The target is a small peptidoglycan-associated lipoprotein from Mesobacillus, possibly just one domain of it.

Target sequence: MELNEDIKQIVFFSDDENYKQEASYYDAIIELKKEYPAEFENIVVISAANANKYYDLFKVNKFPAILIVHQEQVLANVNGIVSKDQIIEPLSAVLNND

Starting nanobody, numbered sequentially along its chain: QVQLVETGGGLVQAGGSLRLSCAASGNISSFISIGWYRQAPGKQRELVAAIFLRGYPYYADSVQGRFTISRDNAKNAVYLQMNSLTPEDTAVYFCNAWRANRGFSGKNEDYWGQGTQVTVSS

Structure prediction before any mutation:
């Protein structure tokens, strides 16, 4: 696993087969990219079908999911079917902190 | 490397319609999003419409219900059908494609076309 530990890494686990259930995540990504363009420059998108390869590192087994990881610690984890604000609020809290 | 070429702009009277096309040189099915931004004189560029991943369409509030985005994977193209145009829609329209890392290899890339002018007369 080749994570850049110098940055807050955004990881989006997408369930490609159920994209309509992911609408709130896409809307949140659009809004967050406006506010945090540098951080979203490094976003990694992983299909849910490949997520098993990353379970030991991220402990993600509910999809869709968006995480922020820094220095091998999960700083934010939003998963499942949630509203746009339920994604933006915790991610913004982490991205505002140094 | 991906190149994007826009066509379909022009002059149209208010209430009219135009269809923009964006042809891509590479496979666009692997992008996070592909869609359209616009920039009016003296304004910041704004997102108008985009297709995310496998087909989720996003529209800005100002165009919801009037514009329709669609994709033709066989032609590697994206279209923007613009109906009920008003002078406020006058802008240069840019095709944009956003490719993120699929996994922890490769680079995130934003690709832009050169733009096509849309002018809506009163």
């Amino acid at each position: 696993m080749e994570l850049n530990e110098d940055i807050k890494q955004i990881v989006f686990f997408s369930d490609d087969e159920n994209y309509k259930q992911e609408a709130s995540y896409y809307d949140a990504i659009i809004e967050l990219k406006k506010e945090y363009p540098a951080e979203f420059e490094n976003i990694v998108v992983i299909s849910a079908a490949n997520a098993n390869k990353y379970y030991d590192l991220f402990k993600v087994n509910k999809f869709p999911a968006i995480l922020i990881v820094h220095q091998e610690q999960v700083l934010a984890n939003v998963n499942g079917i949630v509203s746009k604000d339920q994604i933006i609020e915790p991610l913004s809290a982490v991205l505002n902190n140094d | 490397q991906v190149q994007l070429v826009e066509t379909g702009g022009g002059l149209v009277q208010a209430g009219g319609s135009l269809r923009l096309s964006c042809a891509a040189s590479g496979n666009i099915s692997s992008f996070i999003s592909i869609g359209w931004y616009r920039q009016a004189p003296g304004k910041q560029r704004e997102l108008v419409a985009a297709i995310f991943l496998r087909g989720y369409p996003y529209y800005a509030d100002s165009v919801q219900g009037r514009f329709t985005i669609s994709r033709d994977n066989a032609k590697n193209a994206v279209y923007l059908q613009m109906n009920s145009l008003t002078p406020e829609d006058t802008a240069v329209y840019f095709c944009n494609a956003w490719r993120a890392n699929r996994g922890f290899s490769g680079k995130n890339e934003d690709y832009w076309g050169q733009g096509t002018q849309v002018t809506v007369s009163s």

Nothing here has been measured: every structure and every effect on binding is a computed prediction.

The first variant changes R to K at position 102 and F to Y at position 104, both in the binder's CDR3, and basically this reduces predicted binding. In the starting design, R102 forms a salt bridge with target D16, while F104 nestles among target M1, L3, V11, V44, I46, Y54 and F58. The variant cannot be placed reliably. A hydroxyl may suit that greasy pocket poorly, but either mutation could be responsible.

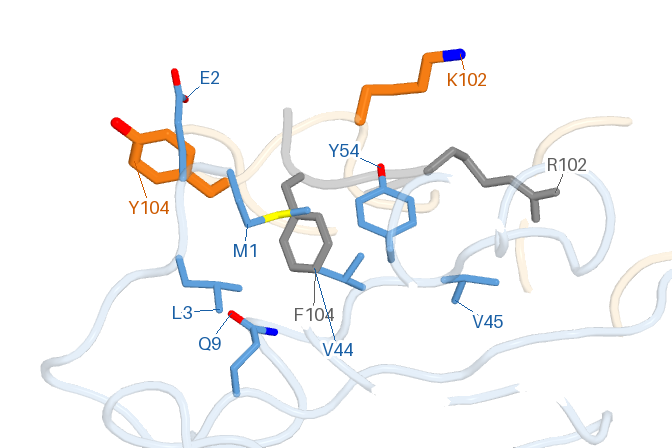
R to K at 102 and F to Y at 104, overlaid on the earlier pose near target M1, L3, V44 and Y54, with old side chains gray, new ones orange and target residues blue. Dashes in these pictures mark polar contacts in a single prediction; the text goes by what most predictions agree on, which may be fewer bonds.

For F to Y at position 52 in CDR2, with G to A at position 103, the predicted effect is essentially null. The tyrosine keeps phenylalanine's contact with target I30 but loses Y26. Alanine, like glycine, only grazes the target around V44. The starting design remains the current lead.

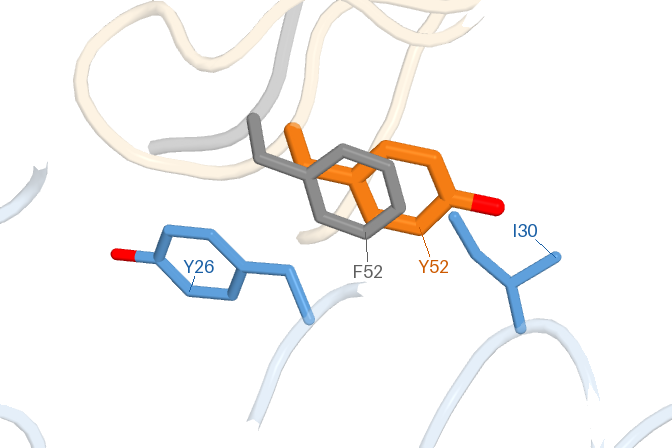
F to Y at 52, beside target Y26 and I30.

With I to S at position 32 in CDR1, modelled binding seems weaker than for the current lead. Isoleucine only brushes target I43 and V45, yet serine leaves the binding pose uncertain. Such light contact hardly explains this; perhaps isoleucine also supports the binder's loops.

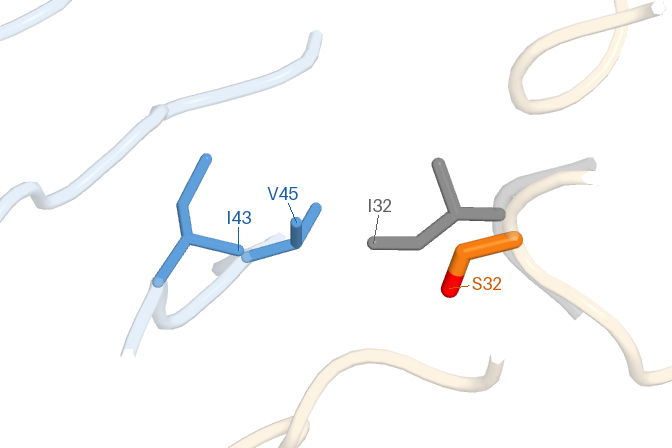
I to S at 32, near target I43 and V45.

Changing G to L at position 103 leaves predicted binding about as it was. Leucine merely skims target Y54. Binder N108 gains hydrogen bonds to the backbone of target F40 and E41, but N101 loses its backbone bond to target V45, and F104 loses target I46 and Y54. These shifts may cancel.

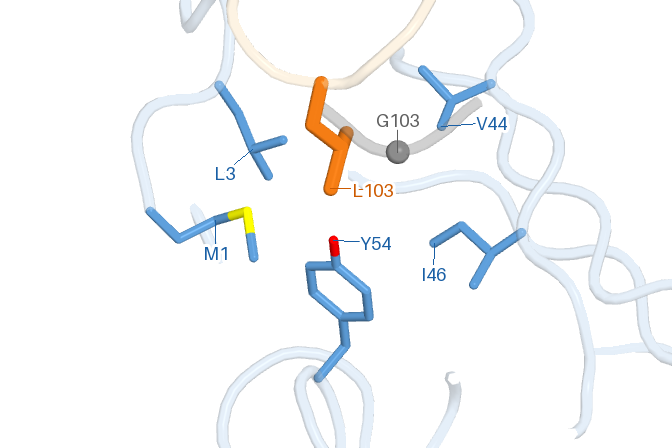
G to L at 103 near target V44, I46 and Y54, with the old binder overlaid on the new pose.

The computed effect of F to Q at position 104 is unfavorable, and no dependable pose emerges. This lone mutation puts a polar amide where a ring filled the target's hydrophobic pocket, suggesting that the pocket needs a nonpolar occupant.

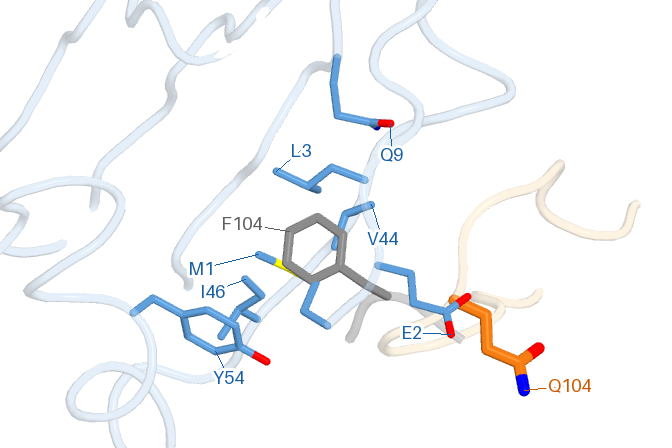
F to Q at 104, among target M1, L3, V44, I46 and Y54.

Predicted binding for N to D at position 108 in CDR3 falls below the current lead's. Asparagine hydrogen-bonds to the backbone of target E41 and I43; with aspartate, the complex is unresolved. Aspartate cannot donate side-chain hydrogen bonds and would bring negative charge near target E41, the likelier problem.

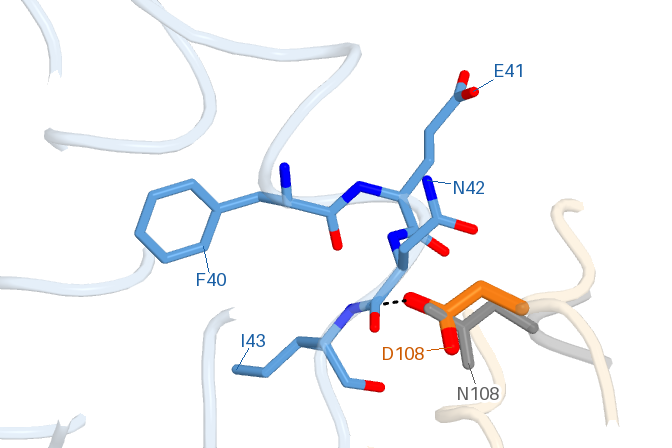
N to D at 108, beside target F40, E41, N42 and I43.

Together, Y to Q at position 56 and D to Q at position 110 reduce modelled binding. Binder Y56, in CDR2, lies against target A23 and Y26 and hydrogen-bonds to D27, while binder D110, in CDR3, forms a salt bridge with target K33. The variant lacks both ring and charge, and its placement is unclear, so the two costs cannot be separated.

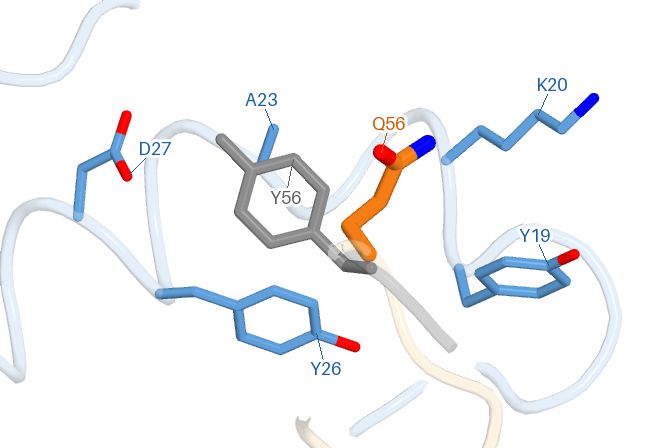
Y to Q at 56, near target A23, Y26 and D27.

For Y to R at position 58 in CDR2, the expected effect is roughly neutral. Arginine trades tyrosine's contact with target I30 for a salt bridge to target D27. Meanwhile binder Y56 loses its hydrogen bond to D27, so the new bridge may simply replace an existing interaction.

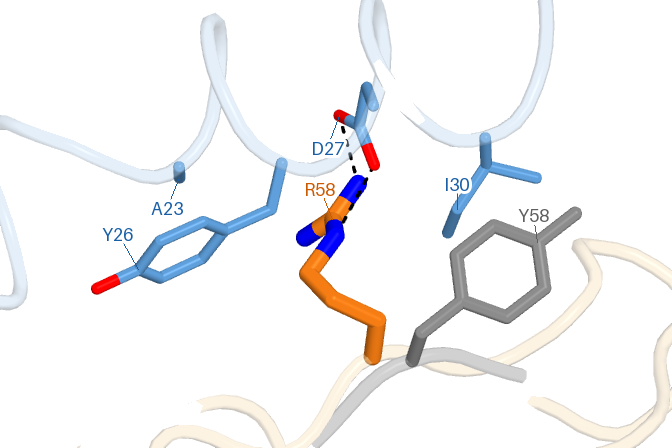
Y to R at 58, near target D27 and I30.

With R to H at position 54 in CDR2 and E to R at position 109 in CDR3, predicted binding is far stronger than for the current lead. Where arginine just rested against target D16, histidine hydrogen-bonds to S14 and D16 and touches Y19. Binder L53 also reaches target F12, although N101 loses its backbone bond to target V45. Position 109 makes no steady contact either way. The compact ring looks like the better fit, but reversing the charge at 109 may help against this acidic target. Both mutations carry forward.

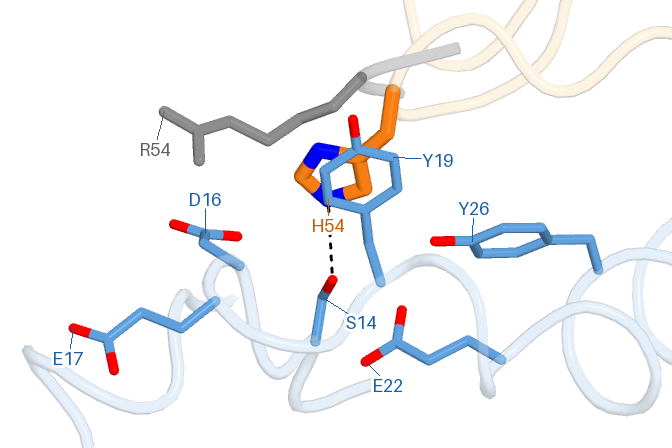
R to H at 54, near target S14, D16 and Y19.

Changing L to Q at position 53 and Y to R at position 56 sharply reduces predicted binding. Leucine sits against target F12 and Y26, whereas glutamine scarcely reaches Y26. Arginine forms a salt bridge with target D27 but gives up tyrosine's contact with Y26. Charge pairing apparently cannot repay the lost nonpolar packing.

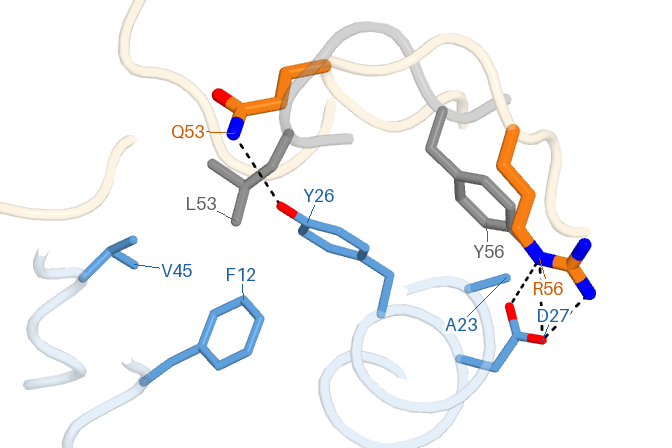
L to Q at 53 and Y to R at 56, near target F12, Y26 and D27.

The modelled effect of Y to H at position 58 is unfavorable. Histidine keeps the contact with target I30 and adds a hydrogen bond to D27, while binder Y56 stops leaning on D27. Arginine also disturbed Y56 without a clear penalty, so the contacts leave this drop unexplained.

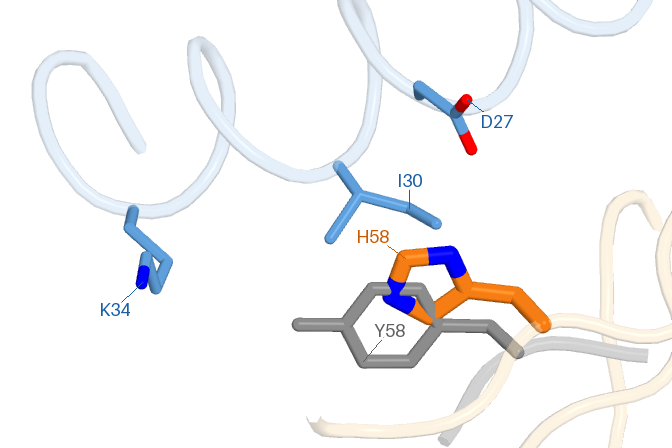
Y to H at 58, near target D27, I30 and K34.

With I to L at position 32 and F to W at position 52, computed binding seems weaker than for the current lead. Leucine still meets target V45, and tryptophan still covers target Y26, I29 and I30. However, binder L53 loses target F12 and Y26, and binder H54 loses its bond to target S14. The larger ring may displace its neighbors, though leucine could contribute.

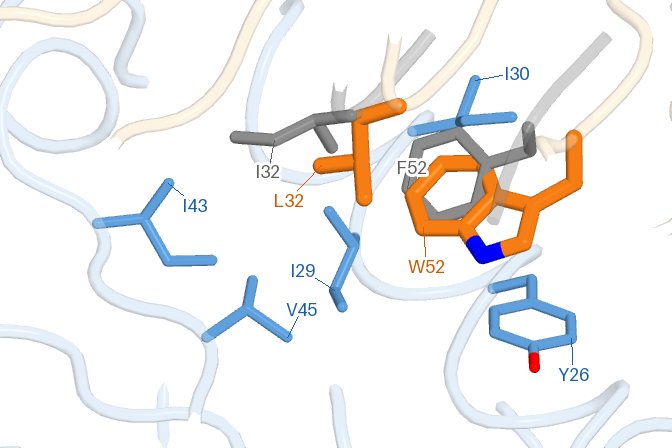
I to L at 32 and F to W at 52, near target Y26, I29, I30 and V45.

Pairing F to Q at position 52 with N to D at position 101 lowers predicted binding. Glutamine retains target Y26 and I30 but misses I29. In CDR3, aspartate pairs backbone to backbone with target I43 and V45, where asparagine bonded to the backbone of N42 and I43. Losing the ring at 52 may outweigh that pairing.

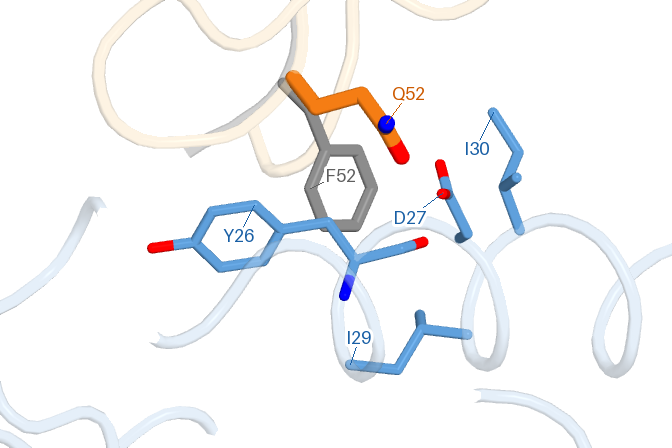
F to Q at 52, near target Y26, I29 and I30.

For Y to S at position 58 with N to L at position 101, the expected effect is strongly unfavorable. Serine hardly reaches target I30, and leucine only brushes target N42, I43 and V44, without asparagine's hydrogen bonds. Both sites loosen, and either could account for the drop.

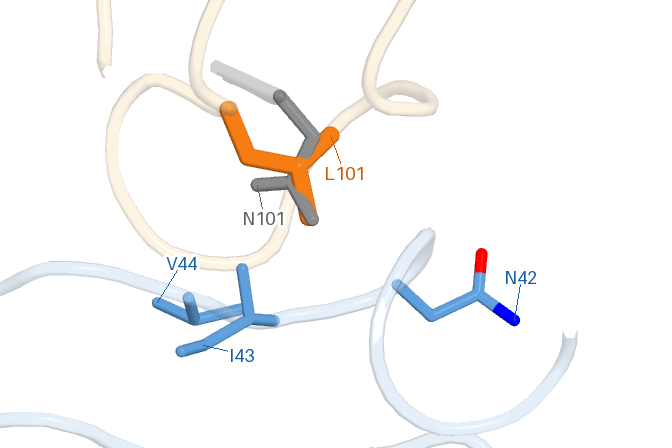
N to L at 101, beside target N42, I43 and V44.

Predicted binding for N to G at position 108 exceeds the current lead's. Glycine gives up asparagine's hydrogen bonds and makes only faint contact with target E41 and N42. Yet binder W98 now bonds to the backbone of target E41, A100 meets target V45, and N101 pairs with the backbone of target I43, although H54 loses target S14. Removing the side chain probably lets CDR3 settle closer, without the charge that aspartate brought. This variant becomes the current lead.

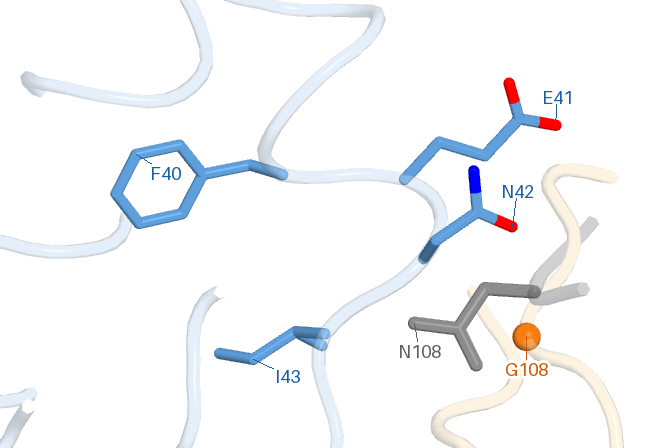
N to G at 108, beside target E41, N42 and I43.

Changing G to D at position 103 and K to Y at position 107 boosts modelled binding. Where glycine only grazed target V44, aspartate forms a salt bridge with target K53, hydrogen-bonds to target Y54 and pairs with the backbone of target V45. Tyrosine just skims target N42, where lysine had no steady contact. Aspartate plausibly satisfies polar partners that alanine and leucine could not, though it is never tried alone. Both mutations carry forward.

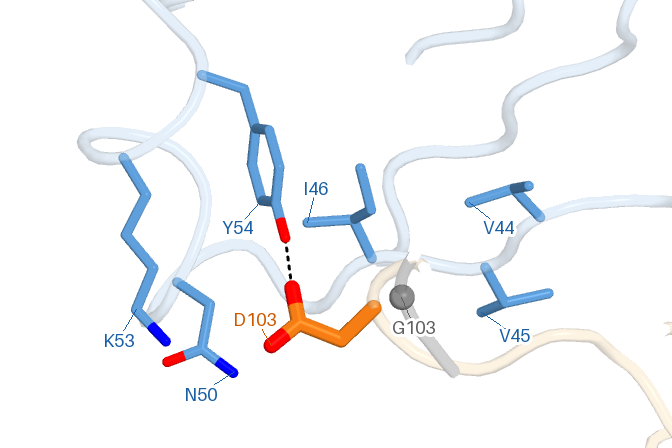
G to D at 103, near target V45, K53 and Y54.

The predicted effect of Y to K at position 56 with N to S at position 101 is unfavorable. Serine preserves asparagine's backbone bonds to target I43 and V45. Lysine keeps target A23 and Y26 and forms a salt bridge with D27, but binder L53 loses target F12. As with arginine, a flexible charged chain may substitute poorly for the ring, although serine's share is unknown.

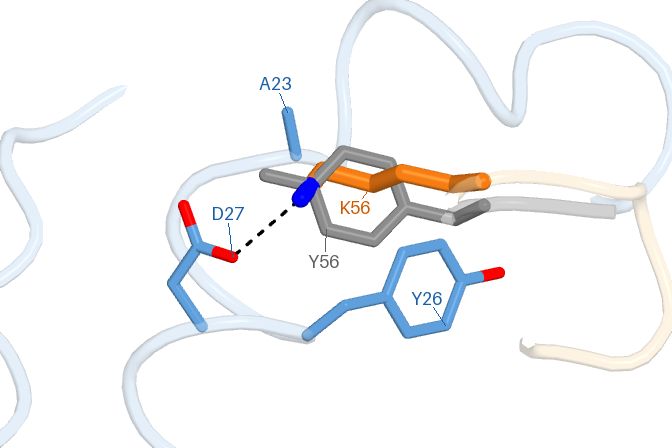
Y to K at 56, near target A23, Y26 and D27.

The best design overall carries H54, D103, Y107, G108 and R109. It has a confidently modelled interface and is predicted to bind far better than the starting nanobody.

Final sequence: QVQLVETGGGLVQAGGSLRLSCAASGNISSFISIGWYRQAPGKQRELVAAIFLHGYPYYADSVQGRFTISRDNAKNAVYLQMNSLTPEDTAVYFCNAWRANRDFSGYGRDYWGQGTQVTVSS

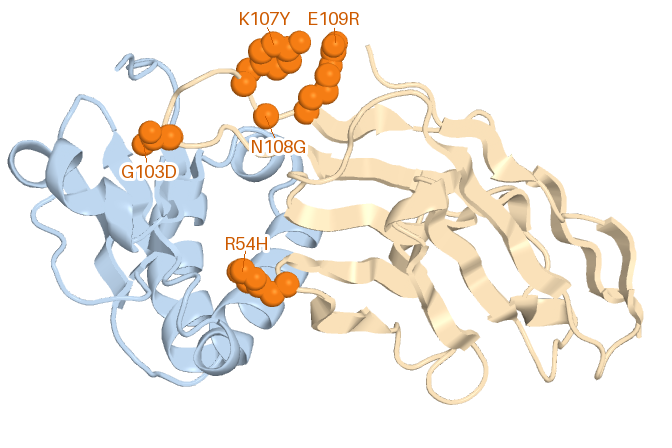
The final complex, with the target pale blue, the binder pale orange and side chains that differ from the start as orange spheres.

Against this target, the predictions favor nonpolar anchors edged with well-placed polar groups. In CDR2, binder F52, L53, Y56 and Y58 cover the target helix around Y26 and I30, while H54 hydrogen-bonds to target D16. In CDR3, F104 fills the pocket lined by target L3, V44, I46 and Y54, and W98 lies against target I29 and K33. Binder N101 and D103 pair with the target backbone along I43 to V45, and the acids D103 and D110 meet target K53 and K33. Glycine is preferred at binder position 108, and isoleucine is worth keeping at 32.

The predictions argue against polar replacements at 32 or 104, an acid at 108, and histidine at 58. Less certainly, since these mutations come in pairs, they discourage tryptophan or glutamine at 52, glutamine at 53 and leucine at 101. No variant that trades a tyrosine for a salt bridge to target D27 improves predicted binding.